The target was a DUF7148 domain-containing protein from fabids, possibly a single domain of it.

Target sequence: MAVPVAKASAGNYGPTDDAEDGVSLGTMVLPLNTDLQRFESLLFQWANSLCQGANLPLPVPLRVDKIPGGARLGFITVGDGKTEVLVYIDCLVFPATDNSAPIFRAIRNGPLKDKEPPGEPRIMRSLLGALKKSVEIASV

Starting nanobody, numbered sequentially rather than by an antibody scheme: EVQLVESGGGLVQAGGSLRLFCAASGFTLSDYSTAWLRQAPGKRREWVALITRSGNTHYADSVKDRFTISRDNAKNTVSLQMNSLKPEDTAIYFCARIDEYGRPLWGQGTQVTVSS

A model of the two together, with the target as the first chain:
């Protein structure tokens, strides 16, 4: 085929609706008086502590990246001597709209999103505890 | 400039076969995992097939045993052989490079239409 297609450069990422393509792991409606900036900061602190292995041993290492609206927990796998992330959990805060309170969502995504990664239940239990504490701290 | 170009789409009868190609420029495909995704009208995008950097392959249940992903390092391409096509395989197919952080880069896609 000789017809050129539009190039995928500049910005270098594909279609925009990645969160909607993921597997929902849970949602939490946040109180209207939640300080979302503080809540996001507390969530990121939790994510960093989780990735450093502080109180929760996990079967595979994680990396954390700050993303718009929250944090990404990438499950690190090793292929042929190199590391890669093929499944991750996005921990996202959506601000209030005219018709809804703010919402936290945990979403598994990536090309291997349809299989539960090792350690996910432990991560989600730890996340639940962190969410409860963060709501308490950020509401006051 | 980093670029992915999908090709090989078209109209095919149910039960037929089609081979899609993904050509990379500006980078080496074997340094990354590469995936095919598809999006049918009114549906969410779904991952279809994955070839990892080490060459391991993974498939969605809906296409397992019918589709084969492969990589040609000499041509810097990834392909998707699609056999026993069904009307529900009709979609725009995207090739995606997955970086070490899980971030995809993909092109504009190629249309596959399977008629009954």
């Amino acid at each position: 085929m000789a017809v050129p297609v539009a190039k995928a450069s500049a910005g270098n990422y594909g279609p925009t609706d990645d969160a909607e393509d993921g597997v929902s792991l849970g949602t939490m409606v946040l109180p209207l008086n939640t300080d979302l900036q503080r809540f996001e900061s507390l969530l990121f602190q939790w994510a960093n502590s989780l990735c450093q292995g502080a109180n929760l041993p996990l079967p595979v290492p994680l990396r954390v990246d700050k993303i718009p609206g929250g944090a990404r927990l990438g499950f690190i796998t090793v292929g042929d001597g190199k590391t890669e992330v093929l499944v991750y959990i996005d921990c996202l805060v959506f601000p209030a709209t005219d018709n809804s309170a703010p919402i936290f969502r945990a979403i598994r995504n990536g090309p291997l999103k349809d299989k539960e990664p090792p350690g996910e239940p432990r991560i989600m239990r730890s996340l639940l505890g962190a969410l409860k504490k963060s709501v308490e701290i950020a509401s006051v | 400039e980093v670029q992915l170009v999908e090709s090989g789409g078209g109209l095919v009868q149910a039960g037929g076969s089609l081979r899609l190609f993904c050509a990379a420029s500006g980078f080496t495909l074997s340094d990354y995992s590469t995936a095919w995704l598809r999006q049918a009208p009114g549906k969410r995008r779904e991952w279809v097939a994955l070839i990892t950097r080490s060459g391991n392959t993974h498939y969605a249940d809906s296409v397992k045993d019918r589709f084969t992903i492969s990589r040609d390092n000499a041509k810097n391409t990834v392909s998707l052989q699609m056999n026993s096509l069904k009307p529900e395989d009709t979609a725009i197919y995207f090739c995606a490079r997955i970086d070490e952080y899980g971030r995809p880069l993909w092109g504009q896609g190629t249309q596959v239409t399977v008629s009954s």

All structures and binding outcomes described here were computed, and none was measured.

The first variant made the replacement Leu50Phe in the binder's CDR2, where the leucine packed against the target's loop residues Leu86, Pro111 and Leu112. It was predicted to bind much more weakly than the starting design, which remained the current lead. No reliable model of the complex emerged, so the reason could only be inferred: the patch was hydrophobic, but a rigid aromatic ring probably did not fit the space that held a leucine.

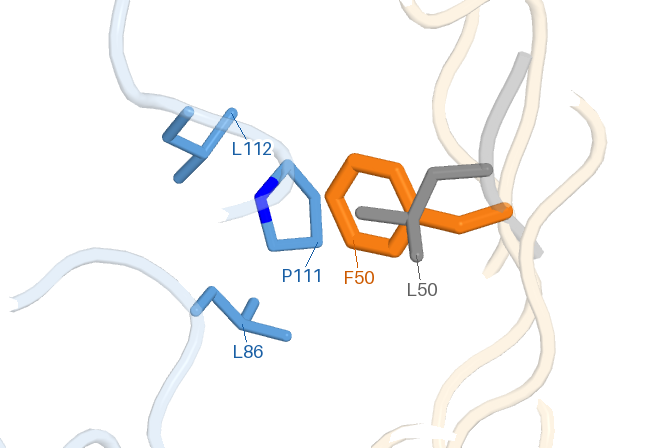
Leu50Phe is shown with the old side chain in gray, the new one in orange, and target residues Leu86, Pro111 and Leu112 in blue. In every panel, a dashed line is a polar contact in that particular model; a bond that most other predictions lack is treated as absent in the text.

Gly102Phe changed a CDR3 glycine that lightly touched the target's Arg72, Val85 and Tyr88. The predicted effect was strongly negative, and the glycine was kept. The variant could not be placed on the target with confidence. Glycine takes up little room and allows backbone angles that other residues resist, and the loop may have needed either property.

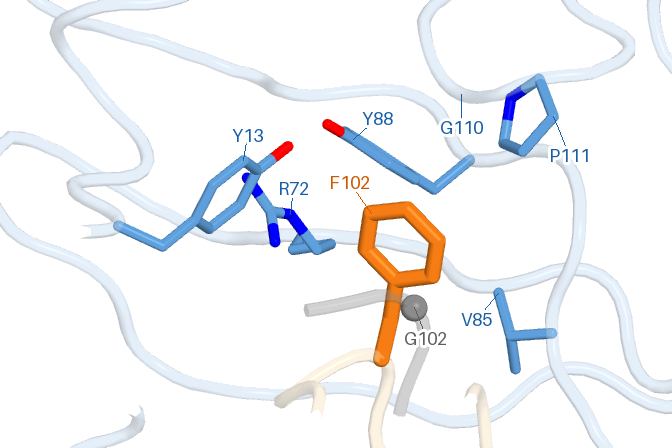
Gly102Phe is shown with target residues Tyr13, Arg72, Val85, Tyr88, Gly110 and Pro111.

In CDR1, Ser33Leu replaced a serine that formed a hydrogen bond with the target's Glu84. This variant scored far below the current lead and was set aside. Its binding geometry was uncertain, but a plausible reading was that the branched leucine was too large for a position so close to the target strand carrying Glu84.

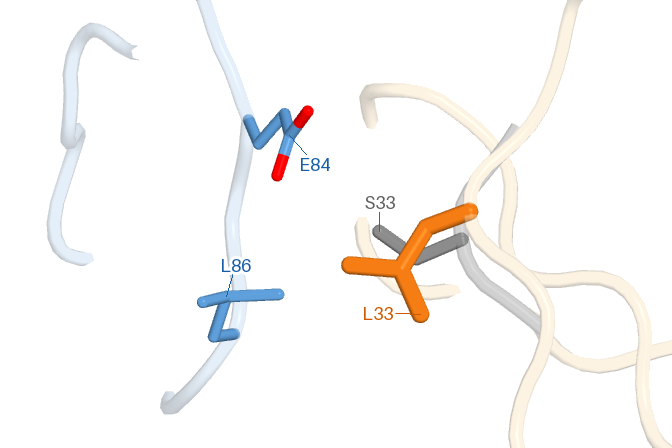
Ser33Leu is shown with target residues Glu84 and Leu86.

Arg103Val altered a CDR3 arginine that lay against the target's Tyr13 and was hydrogen-bonded to it. The replacement was expected to reduce affinity and was not carried forward. No dependable pose was available to inspect. Valine, being short and nonpolar, probably could supply neither the reach nor the polar interactions of arginine.

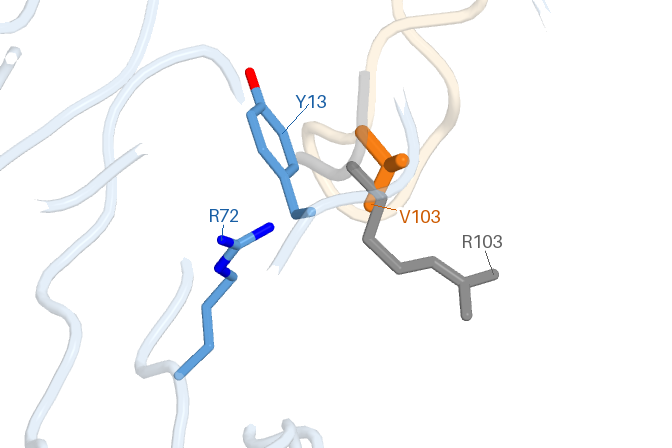
Arg103Val is shown with target residues Tyr13 and Arg72.

The next variant carried Ser54Gln in CDR2, where the serine only grazed the target's Asp80. It scored about level with the current lead, so the serine stayed. The glutamine brushed the target's Gly79, Asp80 and Glu84, and the binder shifted, losing the packing of its Arg45 on target Pro15 and of its Trp106 on target Gly14. This peripheral position seemed to accept a longer, flexible polar side chain without any net benefit.

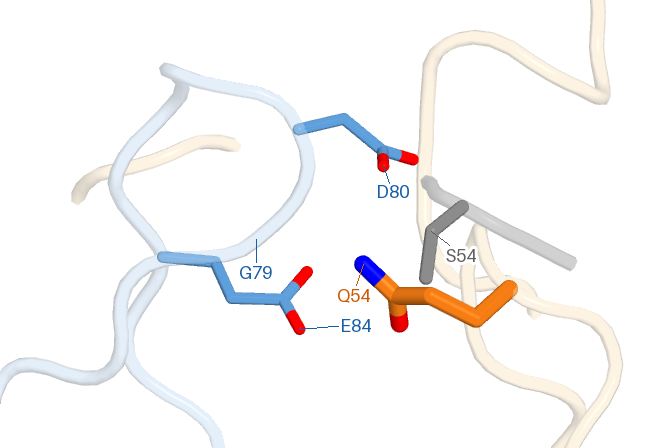
Ser54Gln is shown with target residues Gly79, Asp80 and Glu84.

Glu100Phe exchanged a CDR3 glutamate that made only faint contact with the target's Thr83, Glu84 and Val85. A large reduction in affinity was predicted, and the current lead was unchanged. The complex could not be modelled reliably, and the glutamate's sparse contacts did not explain so large an effect. Its charge or its compatibility with water may have mattered to the loop.

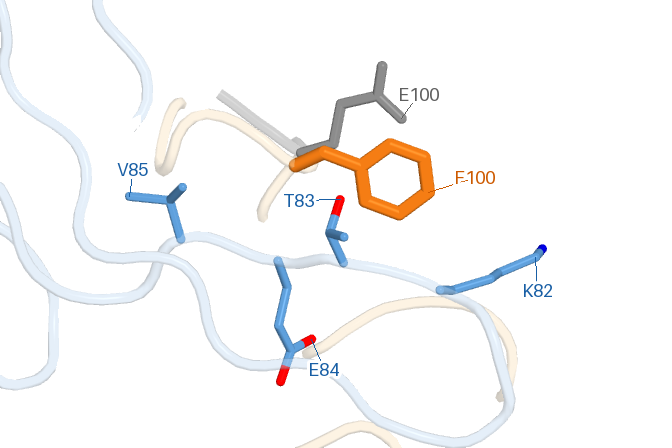
Glu100Phe is shown with target residues Lys82, Thr83, Glu84 and Val85.

Glu100His replaced the same glutamate, at the fringe of target residues Thr83 to Val85, with histidine. This variant was predicted to bind more weakly than the current lead and was dropped, although the penalty was smaller than with phenylalanine. Again there was no trustworthy pose. Both replacements had put a ring in place of a flexible acid, and histidine was perhaps less disruptive because it is smaller and more polar.

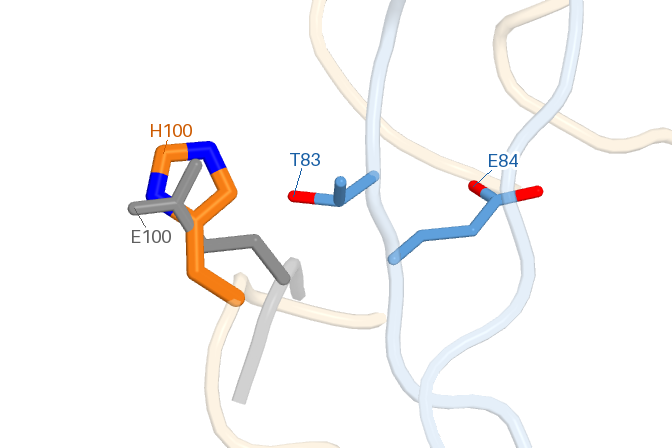
Glu100His is shown with target residues Thr83 and Glu84.

Further along CDR3, Pro104Arg replaced a proline that scarcely reached the target's Asn12 and Tyr13. The variant was predicted to bind much more tightly and became the current lead. The arginine packed against the target's Asp18, formed salt bridges with Asp18 and Asp21, both helical residues, and hydrogen-bonded to the target's Tyr88 and Asn109.

The binder also settled into a new position. Its Arg44 gained a hydrogen bond to the backbone of target Gly22, and the backbone of its Arg53 gained one to target Glu84. In exchange, binder Asp31 lost its salt bridge with target Lys82, binder Arg53 lost its bond to that lysine's backbone, and binder Ile98 left target Leu86. The likeliest source of the gain was a long, positively charged side chain reaching acidic groups that proline could not, though freeing the backbone from the proline ring may have helped.

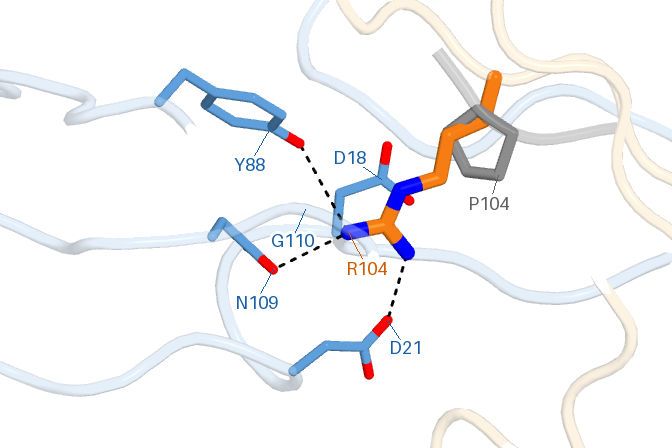
Pro104Arg is shown with target residues Asp18, Asp21, Tyr88, Asn109 and Gly110.

On this background, Ser33Ala removed the CDR1 hydroxyl that hydrogen-bonded to the target's Glu84. The predicted effect was positive, and Ala33 joined Arg104 in the current lead. The alanine made only light contact with target Glu84 and Leu86, while binder Arg53 gained packing against Glu84 and binder Ser54 lost its packing against target Asp80. The serine's hydrogen bond was evidently dispensable. Taken with the leucine variant, this suggested that small size mattered more than polarity at position 33.

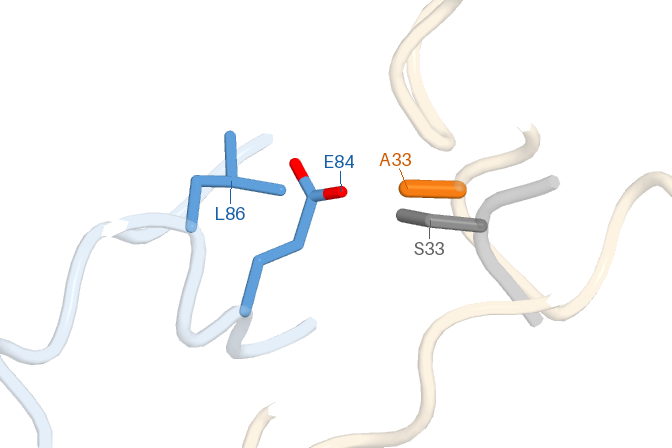
Ser33Ala is shown with target residues Glu84 and Leu86.

Thr52Ser took a methyl group from a CDR2 threonine in glancing contact with the target's Glu84 and Leu86. The variant scored below the current lead, and the threonine was retained. The serine still brushed Glu84 but no longer reached Leu86. New packing of binder Ser54 on target Asp80 and binder Trp106 on target Tyr13 did not compensate. The methyl group may have covered the edge of the hydrophobic patch or steadied the loop.

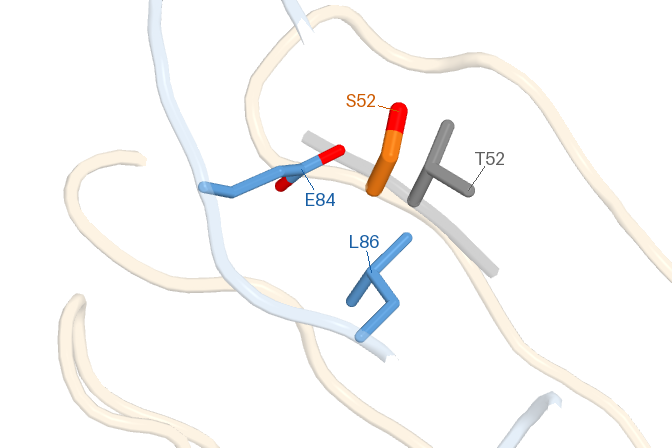
Thr52Ser is shown with target residues Glu84 and Leu86.

Arg53Ile changed the neighboring CDR2 residue. The arginine packed against the target's Lys82 and Glu84, with its charge near that of the lysine; it also hydrogen-bonded to the backbone of target Thr83 and, through its own backbone, to Glu84. The replacement was expected to enhance affinity and was added to the current lead. Isoleucine preserved the packing and the backbone bond to Glu84, while giving up the bond to Thr83. Relief of the repulsion between neighboring positive charges probably outweighed that loss.

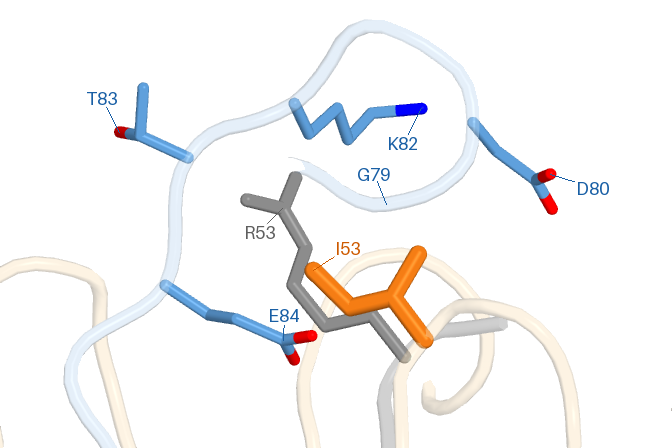
Arg53Ile is shown with target residues Gly79, Asp80, Lys82, Thr83 and Glu84.

Also in CDR2, His58Lys replaced a histidine resting on the target's Leu112. Predicted affinity was essentially unchanged, and the replacement was not adopted. The binder shifted, but the lysine rested on the same leucine, suggesting that its hydrocarbon stem could serve about as well as the histidine ring.

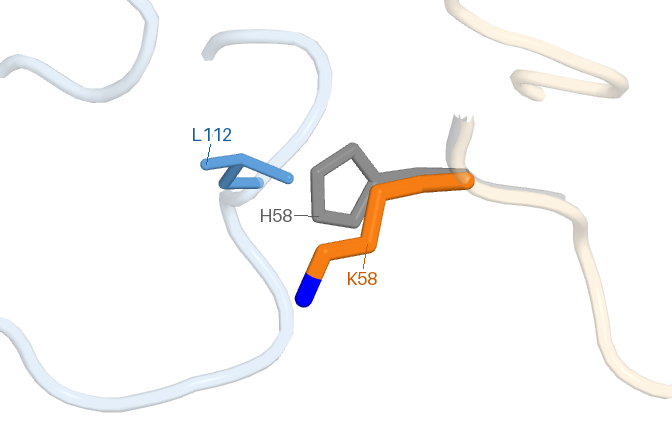
His58Lys is shown with target residue Leu112.

Ser54Tyr revisited the CDR2 serine, which in the current lead skimmed the target's Gly79 and Asp80. The predicted effect was negative, so the serine stayed. The tyrosine packed against target Gly79 and Glu84 and hydrogen-bonded to the backbones of target Gly79 and Lys82, and the binder moved. These added contacts did not explain the decline. Since glutamine had been tolerated in the starting design, accommodating a rigid ring may have cost more than its contacts returned.

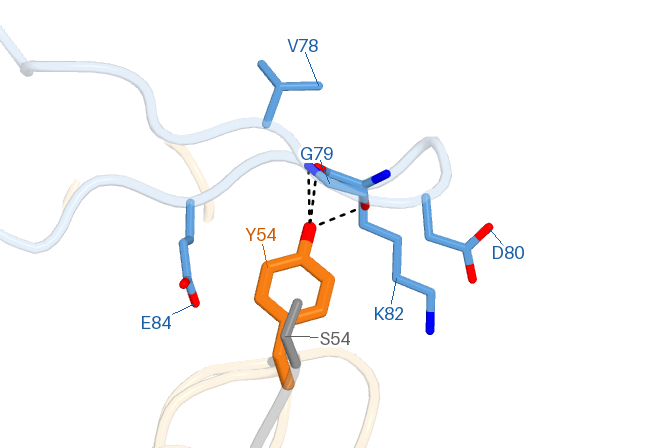
Ser54Tyr is shown with target residues Val78, Gly79, Asp80, Lys82 and Glu84.

Gly102Trp replaced the CDR3 glycine, whose backbone by then formed a hydrogen bond with the target's Arg72. This variant scored far below the current lead and was discarded. As with phenylalanine, no convincing arrangement of the complex was found. Aromatic residues had now fared poorly here on two backgrounds, consistent with a cramped site or a loop shape that depended on glycine.

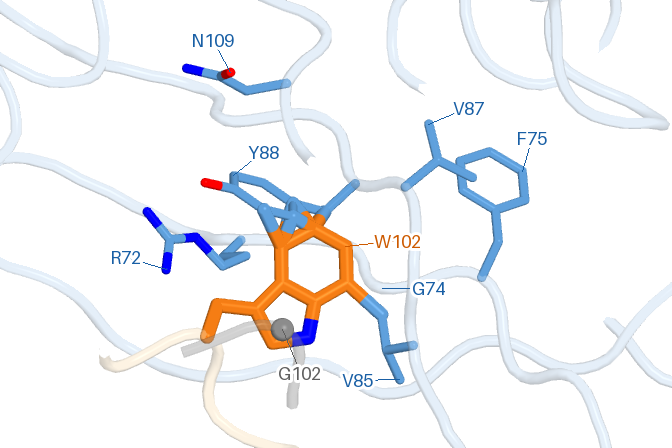
Gly102Trp is shown with target residues Arg72, Gly74, Phe75, Val85, Val87, Tyr88 and Asn109.

Tyr101Ala removed a CDR3 aromatic ring that lay against the target's Arg63 and Asp65. The predicted effect was neutral, and the current lead kept its tyrosine. The alanine's backbone hydrogen-bonded to target Arg72 and binder Ser54 gained a hydrogen bond to target Asp80, while binder Arg103 lost a salt bridge with target Asp65. Either the ring contributed little, or the gains and losses roughly cancelled.

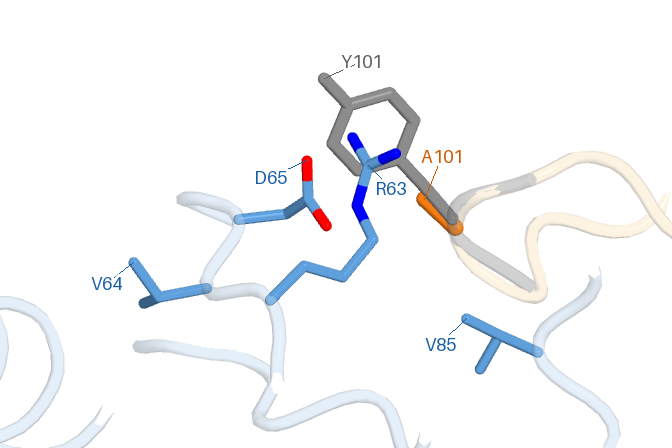
Tyr101Ala is shown with target residues Arg63, Val64, Asp65 and Val85.

The best design of the series combined Ser33Ala, Arg53Ile and Pro104Arg. It was predicted to bind much more tightly than the starting nanobody, and its interface was modelled with confidence.

Final sequence: EVQLVESGGGLVQAGGSLRLFCAASGFTLSDYATAWLRQAPGKRREWVALITISGNTHYADSVKDRFTISRDNAKNTVSLQMNSLKPEDTAIYFCARIDEYGRRLWGQGTQVTVSS

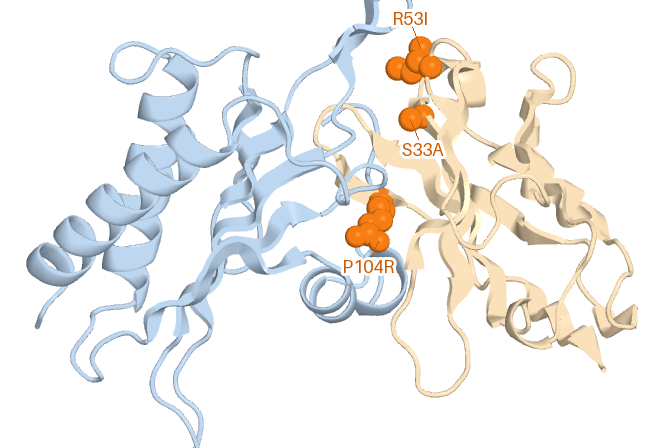
The final complex is shown with the target in pale blue, the binder in pale orange, and the side chains from Ser33Ala, Arg53Ile and Pro104Arg as orange spheres.

Above all, the predictions favored arginine at binder position 104, which in the final model formed a salt bridge with the target's Asp18 and a hydrogen bond with its Tyr88. Elsewhere in CDR3 they favored keeping Glu100 and Gly102, whose backbones bonded to target Arg63 and Arg72 respectively, and preferred arginine to valine at 103. The target's loop surface of Leu86, Pro111 and Leu112 was covered by the binder's Trp47, Leu50, His58 and Ile98. There, leucine was strongly preferred to phenylalanine at 50, while positions 47 and 98 were not varied. Facing target Lys82 and Glu84, the preferred binder residues were a small alanine at 33, threonine at 52 and an uncharged isoleucine at 53.

The binder tolerated glutamine at 54, lysine at 58 and alanine at 101 with no predicted gain. The predictions argued against a positive charge at 53 beside the target's Lys82, a bulky side chain at 33, trimming Thr52 to serine, and the aromatic rings tried at 50, 54, 100 and 102. Overall, they favored matching the target's charges and respecting the available space over adding bulk to the interface.